# Designing an antibody Fv against a DUF4258 domain-containing protein

Target, a DUF4258 domain-containing protein from Syntrophomonadaceae: MDILQVIRKLAADGEYEVTSHCLTEMDKDSISLDQIENTILYGNISKRNPKQERYTFKWKTIMCCIEMVRDGNVFYMTVITAGRERR

Starting Fv, with heavy (HC) and light (LC) chains each numbered sequentially: VH: QVQLVQSGAEVKKPGASVKVSCKASGYDINDDPLNWVRQATGQGLEWMGGMYPVYREPGYAQKFQGRVTMTTNTAISTAYMELSSLRSEDTAVYYCVRAIFRQTRRGGYFDLDPWGQGTLVTVSS VL: QSVLTQPPSASGTPGQRVTISCSGSSSNSAGLIISWYQQLPGTAPKLLIYSNKRRSSGVPDRFSGSKSGTSASLAIGGLQSEDEADYYCAAPDDSNDDGVVFGGGTRLTVL

Co-folded model of the target and the binder:
């Protein structure tokens, strides 16, 4: 399973965490966890940074960036940034 | 390197107040506010309260509501915990700790890492 | 009131595997998300495990966490004398939305 399939499976299963920084951004832009999940599931990848294991998704007006961490055979996904594009 | 350095030990009489300080370095105290945990000699850990990162307001354990005040001076990266109306059962080591809030689909939780060295507060007549 | 129940003590000999349990009550309705802390004698606690099974930075892989329902376990494989410490589980306090509740602690003795 490639990394994108892993990311989308984790999002679909609700197996991720959101940082306090990202929560603050989501509150400012009125973005829900459901909308974050939909952005990962149905959105397009706009940026990849494999060196830092970071992936940016966009769907409609919403963007989010996730970070992947591997510990042995287990992946952990954290949503580190989110926001709405207005420009 | 995140470090938390607390003020020194205090001896107080019943009915007095104590204010413990905790200076943070190596991170921005506004990002992950400090929480306070105490431990009476030979006893377990007891969460007292902290600053909620999303609301930027203090939250206190119900047991301490009305007796505790937690504040932060961000200009000097220092948090304070003040406990009033001290009793002998308040004798404990008081720890400040960095609280990293994480949201999951099942709810939120805090990682408490790292901890300060602890401040012994002794309350005796 | 959320309650986390731990055995008050555990013991093992060097090289053995020891398991410490942590049981939540039904009042943990927000879902059980368990962290584990190690407190060596005379020192501050140290985070070992968070999010049920994630090891904190620098924690050897012989420490592992698991969860099943309202129960969680800390396993210590290849037991060493320096593992002699108090171990605490912790979870969100459902009676205080952003609070933390600790288990009563387990004193591990290495024989």

All structures and binding outcomes here are computed, not measured.

## Variant 1: HC G108P

HC G108P is predicted to weaken binding. Gly108, in CDR-H3, makes no lasting contact with the target, yet with proline there the complex cannot be modelled reliably. The loop may need a backbone shape that glycine allows and proline forbids.

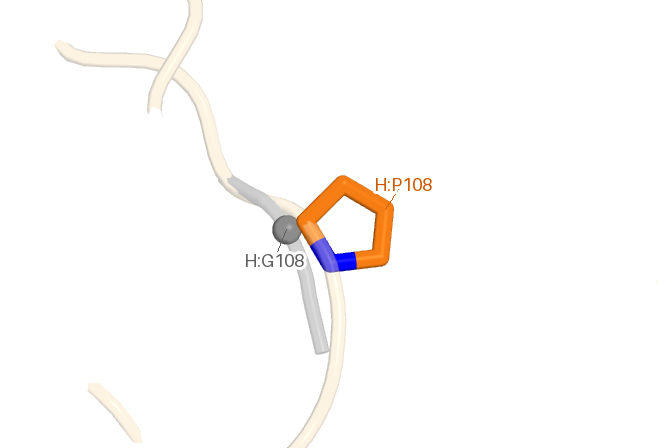
HC G108P, with no target residue near enough to draw; close-ups show old side chains in gray, new ones in orange and target residues in blue. Here and below, any dashes link polar atoms that lie close in one sampled model; the text counts only contacts that most of the models share.

## Variant 2: LC K53E

Predicted affinity is essentially unchanged by LC K53E. Lysine and glutamate at this CDR-L2 position both just graze target Tyr76, so the charge here appears to matter little. The starting design remains the running best.

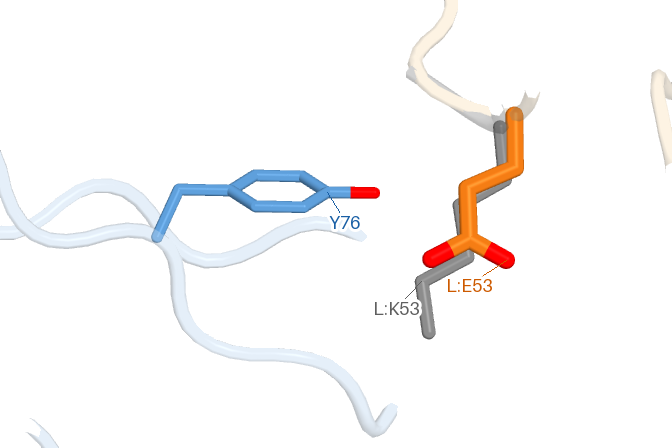
LC K53E beside target Tyr76.

## Variant 3: LC R54V

LC R54V is predicted to impair binding severely. Arg54, in CDR-L2, rests against Tyr76 on a target strand, whereas the valine variant has no dependable binding mode. Short, neutral valine probably supplies neither the reach nor the charge that suits a surface with target Glu17 nearby.

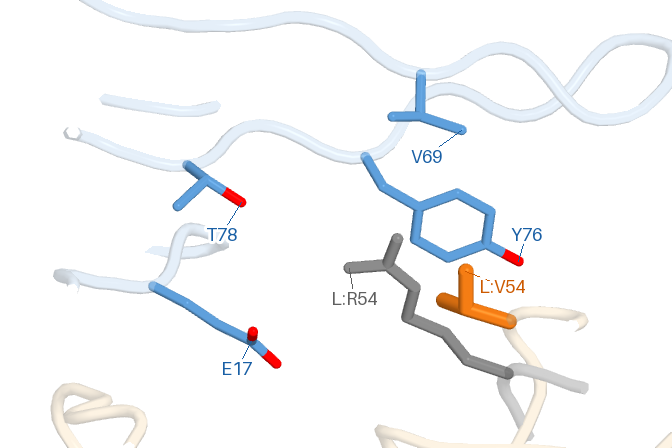
LC R54V with target Glu17, Val69, Tyr76 and Thr78.

## Variant 4: HC F101L + HC T104A + LC R54M

With HC F101L + HC T104A + LC R54M, predicted affinity falls steeply. In the running best, CDR-H3 residues Phe101 and Thr104 meet target Leu23 and Glu17, respectively, and LC Arg54 meets target Tyr76. The variant's placement is uncertain, and the loss cannot be assigned to any one mutation.

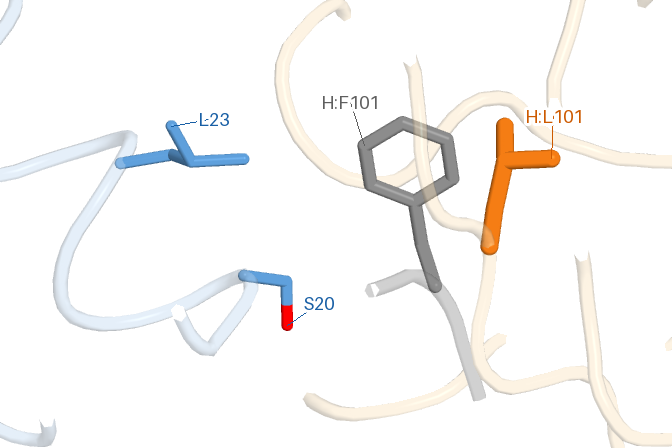
HC F101L near target Ser20 and Leu23, with the variant superimposed on the earlier design's pose.

## Variant 5: HC Q103E

HC Q103E is predicted to diminish binding. Gln103, in CDR-H3, forms a backbone-to-backbone hydrogen bond with target Val18 and lies against target Leu23. Glutamate gives no trustworthy model of the complex. It is nearly the same shape as glutamine, so the likely problem is a negative charge beside a hydrophobic patch.

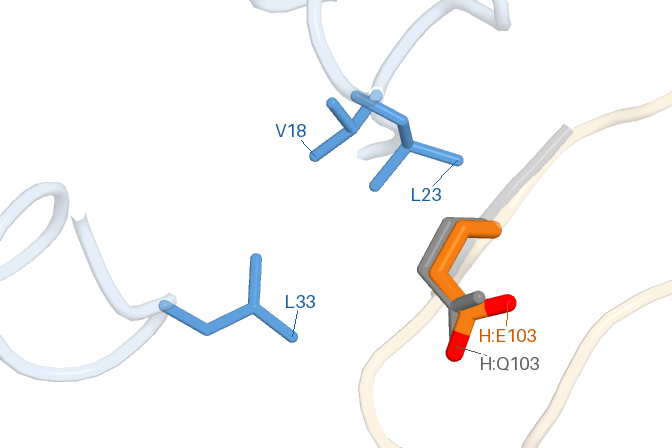
HC Q103E with target Val18, Leu23 and Leu33.

## Variant 6: LC R54Y

A large drop in predicted affinity follows LC R54Y. Tyrosine could in principle stack with target Tyr76, which Arg54 contacts, but no convincing arrangement emerges. Bulk and aromaticity do not seem to replace a flexible, positively charged side chain.

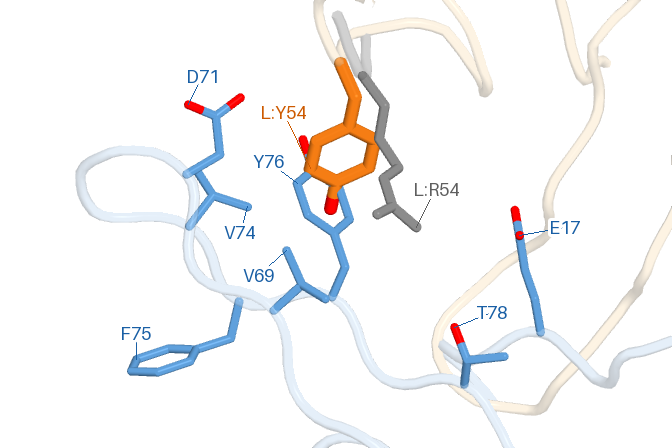
LC R54Y, superimposed on the earlier design's pose, with target Glu17, Val69, Asp71, Val74, Phe75, Tyr76 and Thr78.

## Variant 7: HC T104N

HC T104N is predicted to impair binding. Thr104 sits against target Glu17, while asparagine leaves the docking uncertain. Threonine's compact, branched shape may fit this spot or steady CDR-H3 in a way that asparagine cannot.

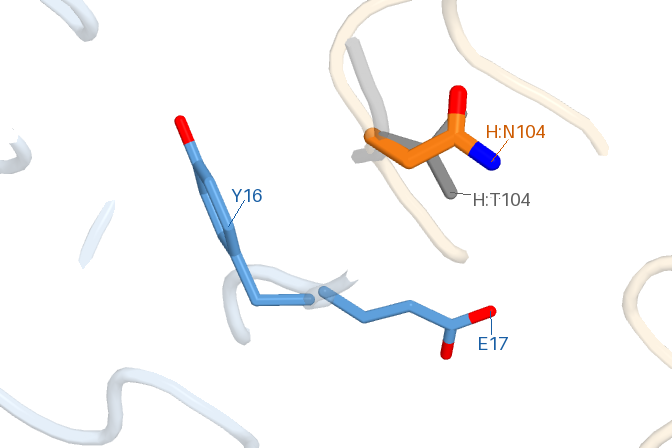
HC T104N beside target Tyr16 and Glu17.

## Variant 8: HC D32T + HC Y109N + LC R54I

Together, HC D32T + HC Y109N + LC R54I are predicted to weaken binding greatly. Asp32, in CDR-H1, only brushes target Ser20, but Tyr109, in CDR-H3, both leans on target Glu17 and hydrogen-bonds to it. The variant also gives up the arginine next to target Tyr76 and cannot be placed reliably. Losing either the tyrosine or the arginine could account for the result.

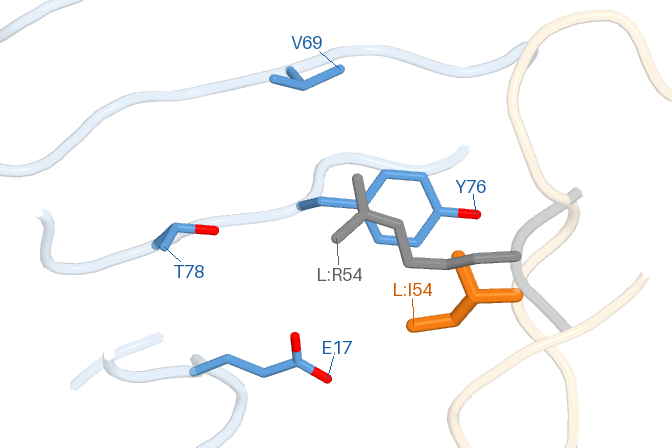
LC R54I with target Glu17, Val69, Tyr76 and Thr78.

## Variant 9: HC P53L + LC R54K + LC R55S

Predicted affinity falls sharply with HC P53L + LC R54K + LC R55S. Originally, Pro53 in CDR-H2 contacts target Ser20, LC Arg54 contacts target Tyr76, and LC Arg55 forms a salt bridge with target Asp71. The variant has no well-defined binding mode. Lysine preserves the charge at LC 54, but the accompanying mutations hide whether it would suffice alone.

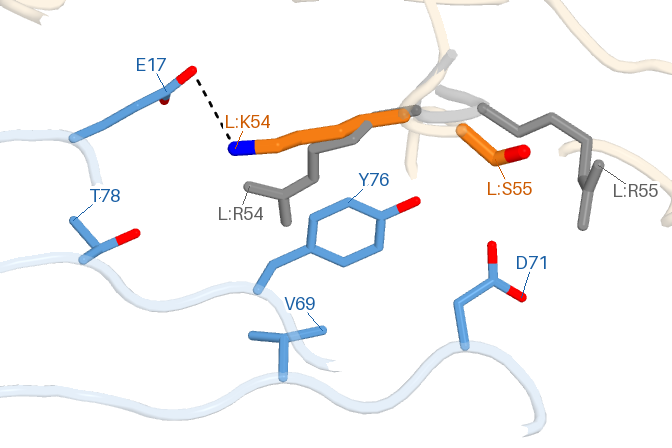
LC R54K + LC R55S with target Glu17, Val69, Asp71, Tyr76 and Thr78.

## Variant 10: HC F101L

On its own, HC F101L is predicted to diminish binding. Phe101 covers Leu23 on a target helix, and with leucine the modelled complex becomes unreliable. Both side chains are hydrophobic, which suggests that the broad aromatic ring matters.

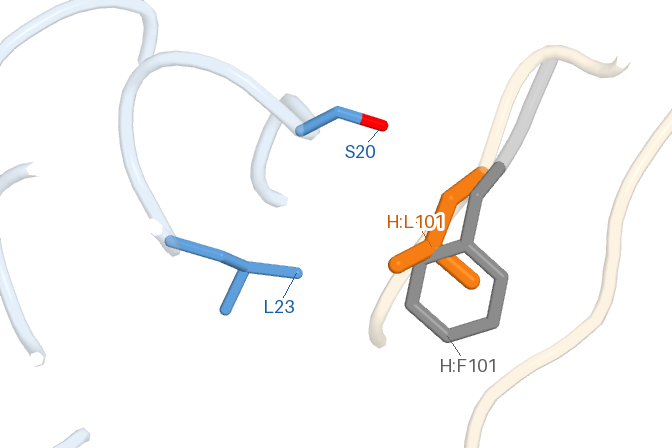
HC F101L near target Ser20 and Leu23.

## Variant 11: LC K53R

LC K53R leaves predicted binding about the same. Arginine skims target Val74 as well as Tyr76, while the salt bridge between HC Arg102 and target Glu17 disappears. LC 53 again looks peripheral, and the starting design is still the running best.

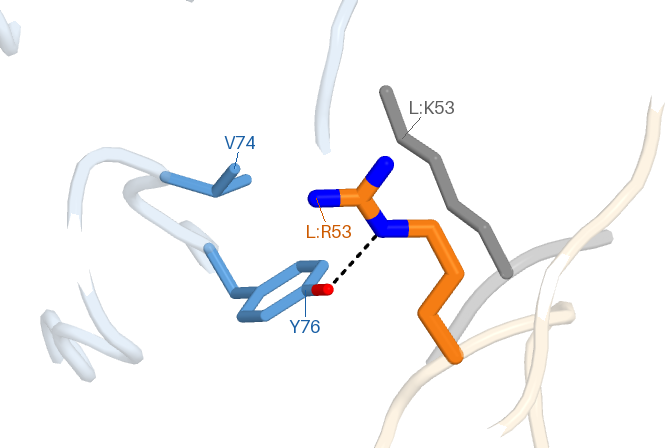
LC K53R beside target Val74 and Tyr76.

## Variant 12: HC R102L

HC R102L is predicted to improve binding. Arg102, in CDR-H3, lies along target Glu17 and forms a salt bridge with it. Leucine gives up the bridge but touches both Glu17 and Thr19 on the same target strand, and this wider coverage may outweigh the lost charge pairing. The variant becomes the running best.

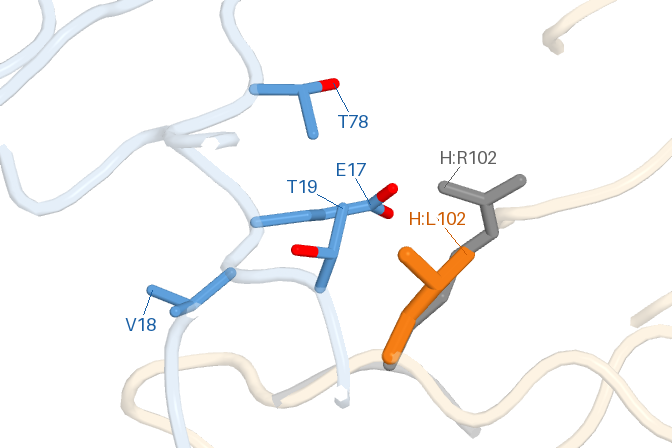
HC R102L with target Glu17, Val18, Thr19 and Thr78.

## Variant 13: HC F101Y + HC Q103L + HC D111I

HC F101Y + HC Q103L + HC D111I is predicted to boost binding substantially. Tyr101 keeps an aromatic ring on target Leu23 and rests against target Ser20, though it lacks the backbone hydrogen bond that Phe101 makes to Ser20 in the running best. Leu103 retains the backbone hydrogen bond to target Val18 and brings a nonpolar side chain to Leu23. Position 111, also in CDR-H3, has no persistent target contact as aspartate or isoleucine.

Elsewhere, HC Pro53 leaves target Ser20, and LC Arg54 loses a salt bridge to target Glu17 that is present in the running best. Better hydrophobic matching around Leu23 is a plausible source of the gain, but no mutation is tested alone. All three are carried into the new running best.

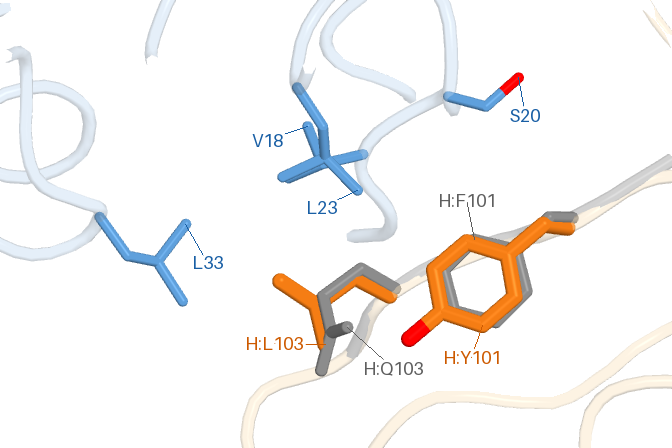
HC F101Y + HC Q103L with target Val18, Ser20, Leu23 and Leu33.

## Variant 14: HC L102W

HC L102W is predicted to weaken binding drastically. Leu102 now contacts target Glu17 without Thr19, and tryptophan yields no credible complex. Its rigid double ring may be too bulky for a site that accepts leucine and arginine.

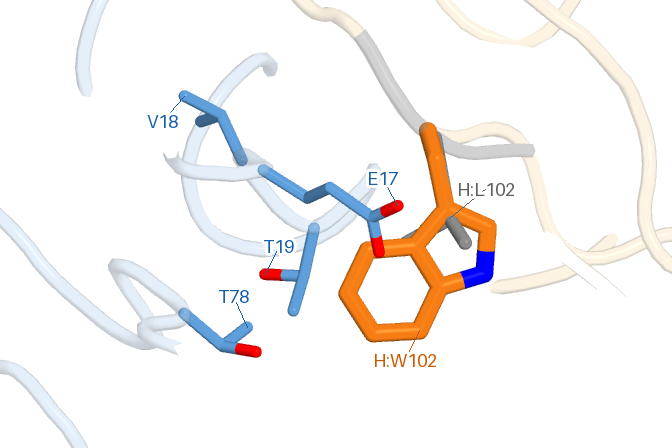
HC L102W with target Glu17, Val18, Thr19 and Thr78.

## Variant 15: HC L102R

Predicted affinity rises with HC L102R, which restores the original residue. Arginine now covers both Glu17 and Thr19 of the target and regains the salt bridge to Glu17. In variant 12 and here, the favored residue is the one that reaches Thr19, so the preference appears to depend on the surrounding loop. This variant becomes the running best.

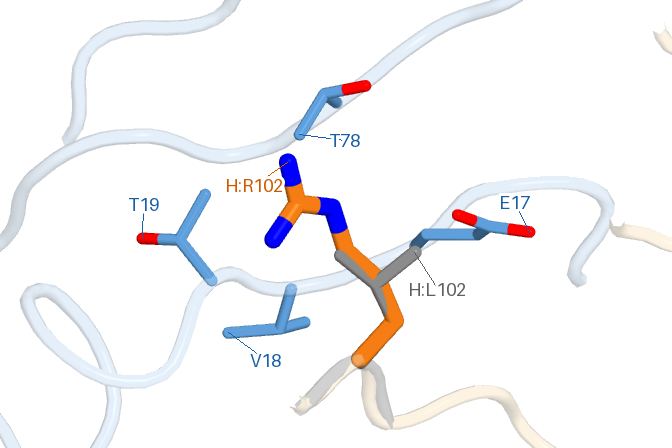
HC L102R with target Glu17, Val18, Thr19 and Thr78.

## Variant 16: LC R54L

LC R54L is predicted to diminish binding markedly. Leucine still contacts target Tyr76, although HC Arg105 loses its hydrogen bond to target Tyr16. Touching Tyr76 therefore seems insufficient, and arginine's charge or shape may help position the wider interface.

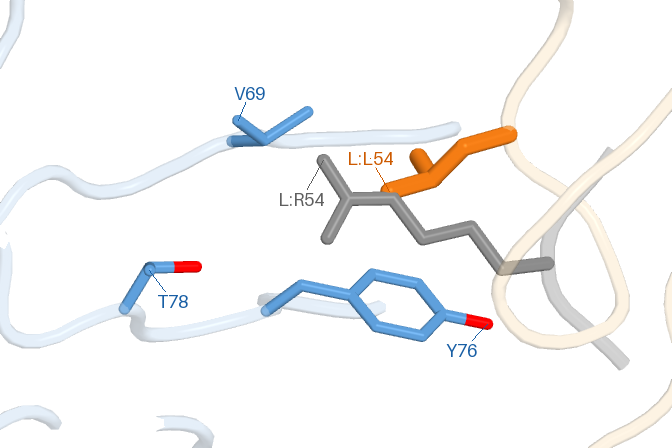
LC R54L with target Val69, Tyr76 and Thr78.

## Variant 17: HC D32M

With HC D32M, predicted affinity falls. Methionine loses aspartate's faint contact with target Ser20, while LC Arg54 gains a hydrogen bond to target Thr78. These small shifts do not explain the decline, and Asp32 is retained.

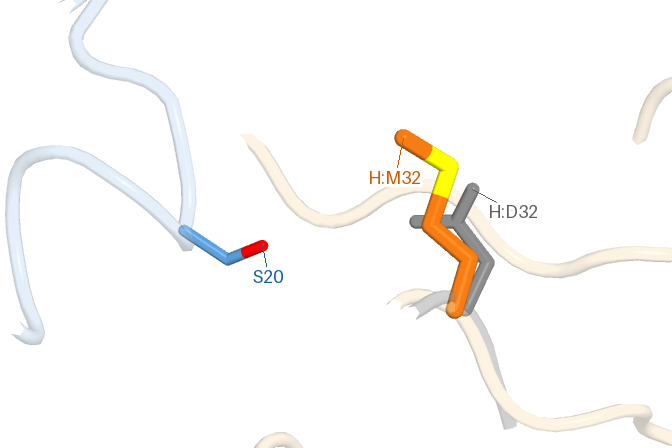
HC D32M near target Ser20.

## The final design

The overall best is variant 15: VH: QVQLVQSGAEVKKPGASVKVSCKASGYDINDDPLNWVRQATGQGLEWMGGMYPVYREPGYAQKFQGRVTMTTNTAISTAYMELSSLRSEDTAVYYCVRAIYRLTRRGGYFILDPWGQGTLVTVSS VL: QSVLTQPPSASGTPGQRVTISCSGSSSNSAGLIISWYQQLPGTAPKLLIYSNKRRSSGVPDRFSGSKSGTSASLAIGGLQSEDEADYYCAAPDDSNDDGVVFGGGTRLTVL

It differs from the start by HC F101Y + HC Q103L + HC D111I. It is predicted to bind much more strongly, and its interface is modelled with confidence.

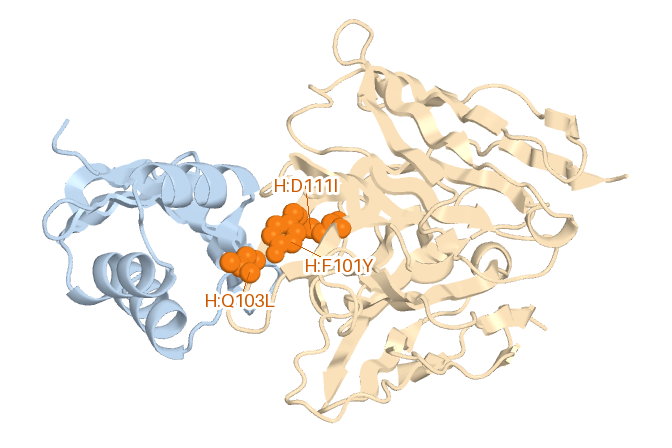
The final complex, with the target in pale blue, the binder in pale orange and side chains that differ from the start as orange spheres.

## What this target wants from a binder

The predictions favor a CDR-H3 that pairs its backbone with target Val18 and covers target Leu23, with an aromatic residue at HC 101 and an uncharged one at HC 103. Tyrosine and leucine serve best, as tested together with HC Ile111.

Target Glu17 is a hub, met by HC Arg102, HC Thr104, HC Tyr109 and LC Ser51. HC 102 does best with a flexible side chain that also reaches target Thr19, which in the final loop is arginine.

The favored designs also meet the target's other acidic residues with arginines: HC Arg105 bridges to Asp34 and Glu37, and LC Arg55 to Asp71, although neither is tested alone. LC Arg54, against target Tyr76, is especially worth keeping, since every variant that replaces it is predicted to bind far more weakly. LC 53, by contrast, tolerates either charge.

On the heavy chain, the predictions argue against methionine at 32, leucine at 101, tryptophan at 102, glutamate at 103, asparagine at 104 and proline at 108.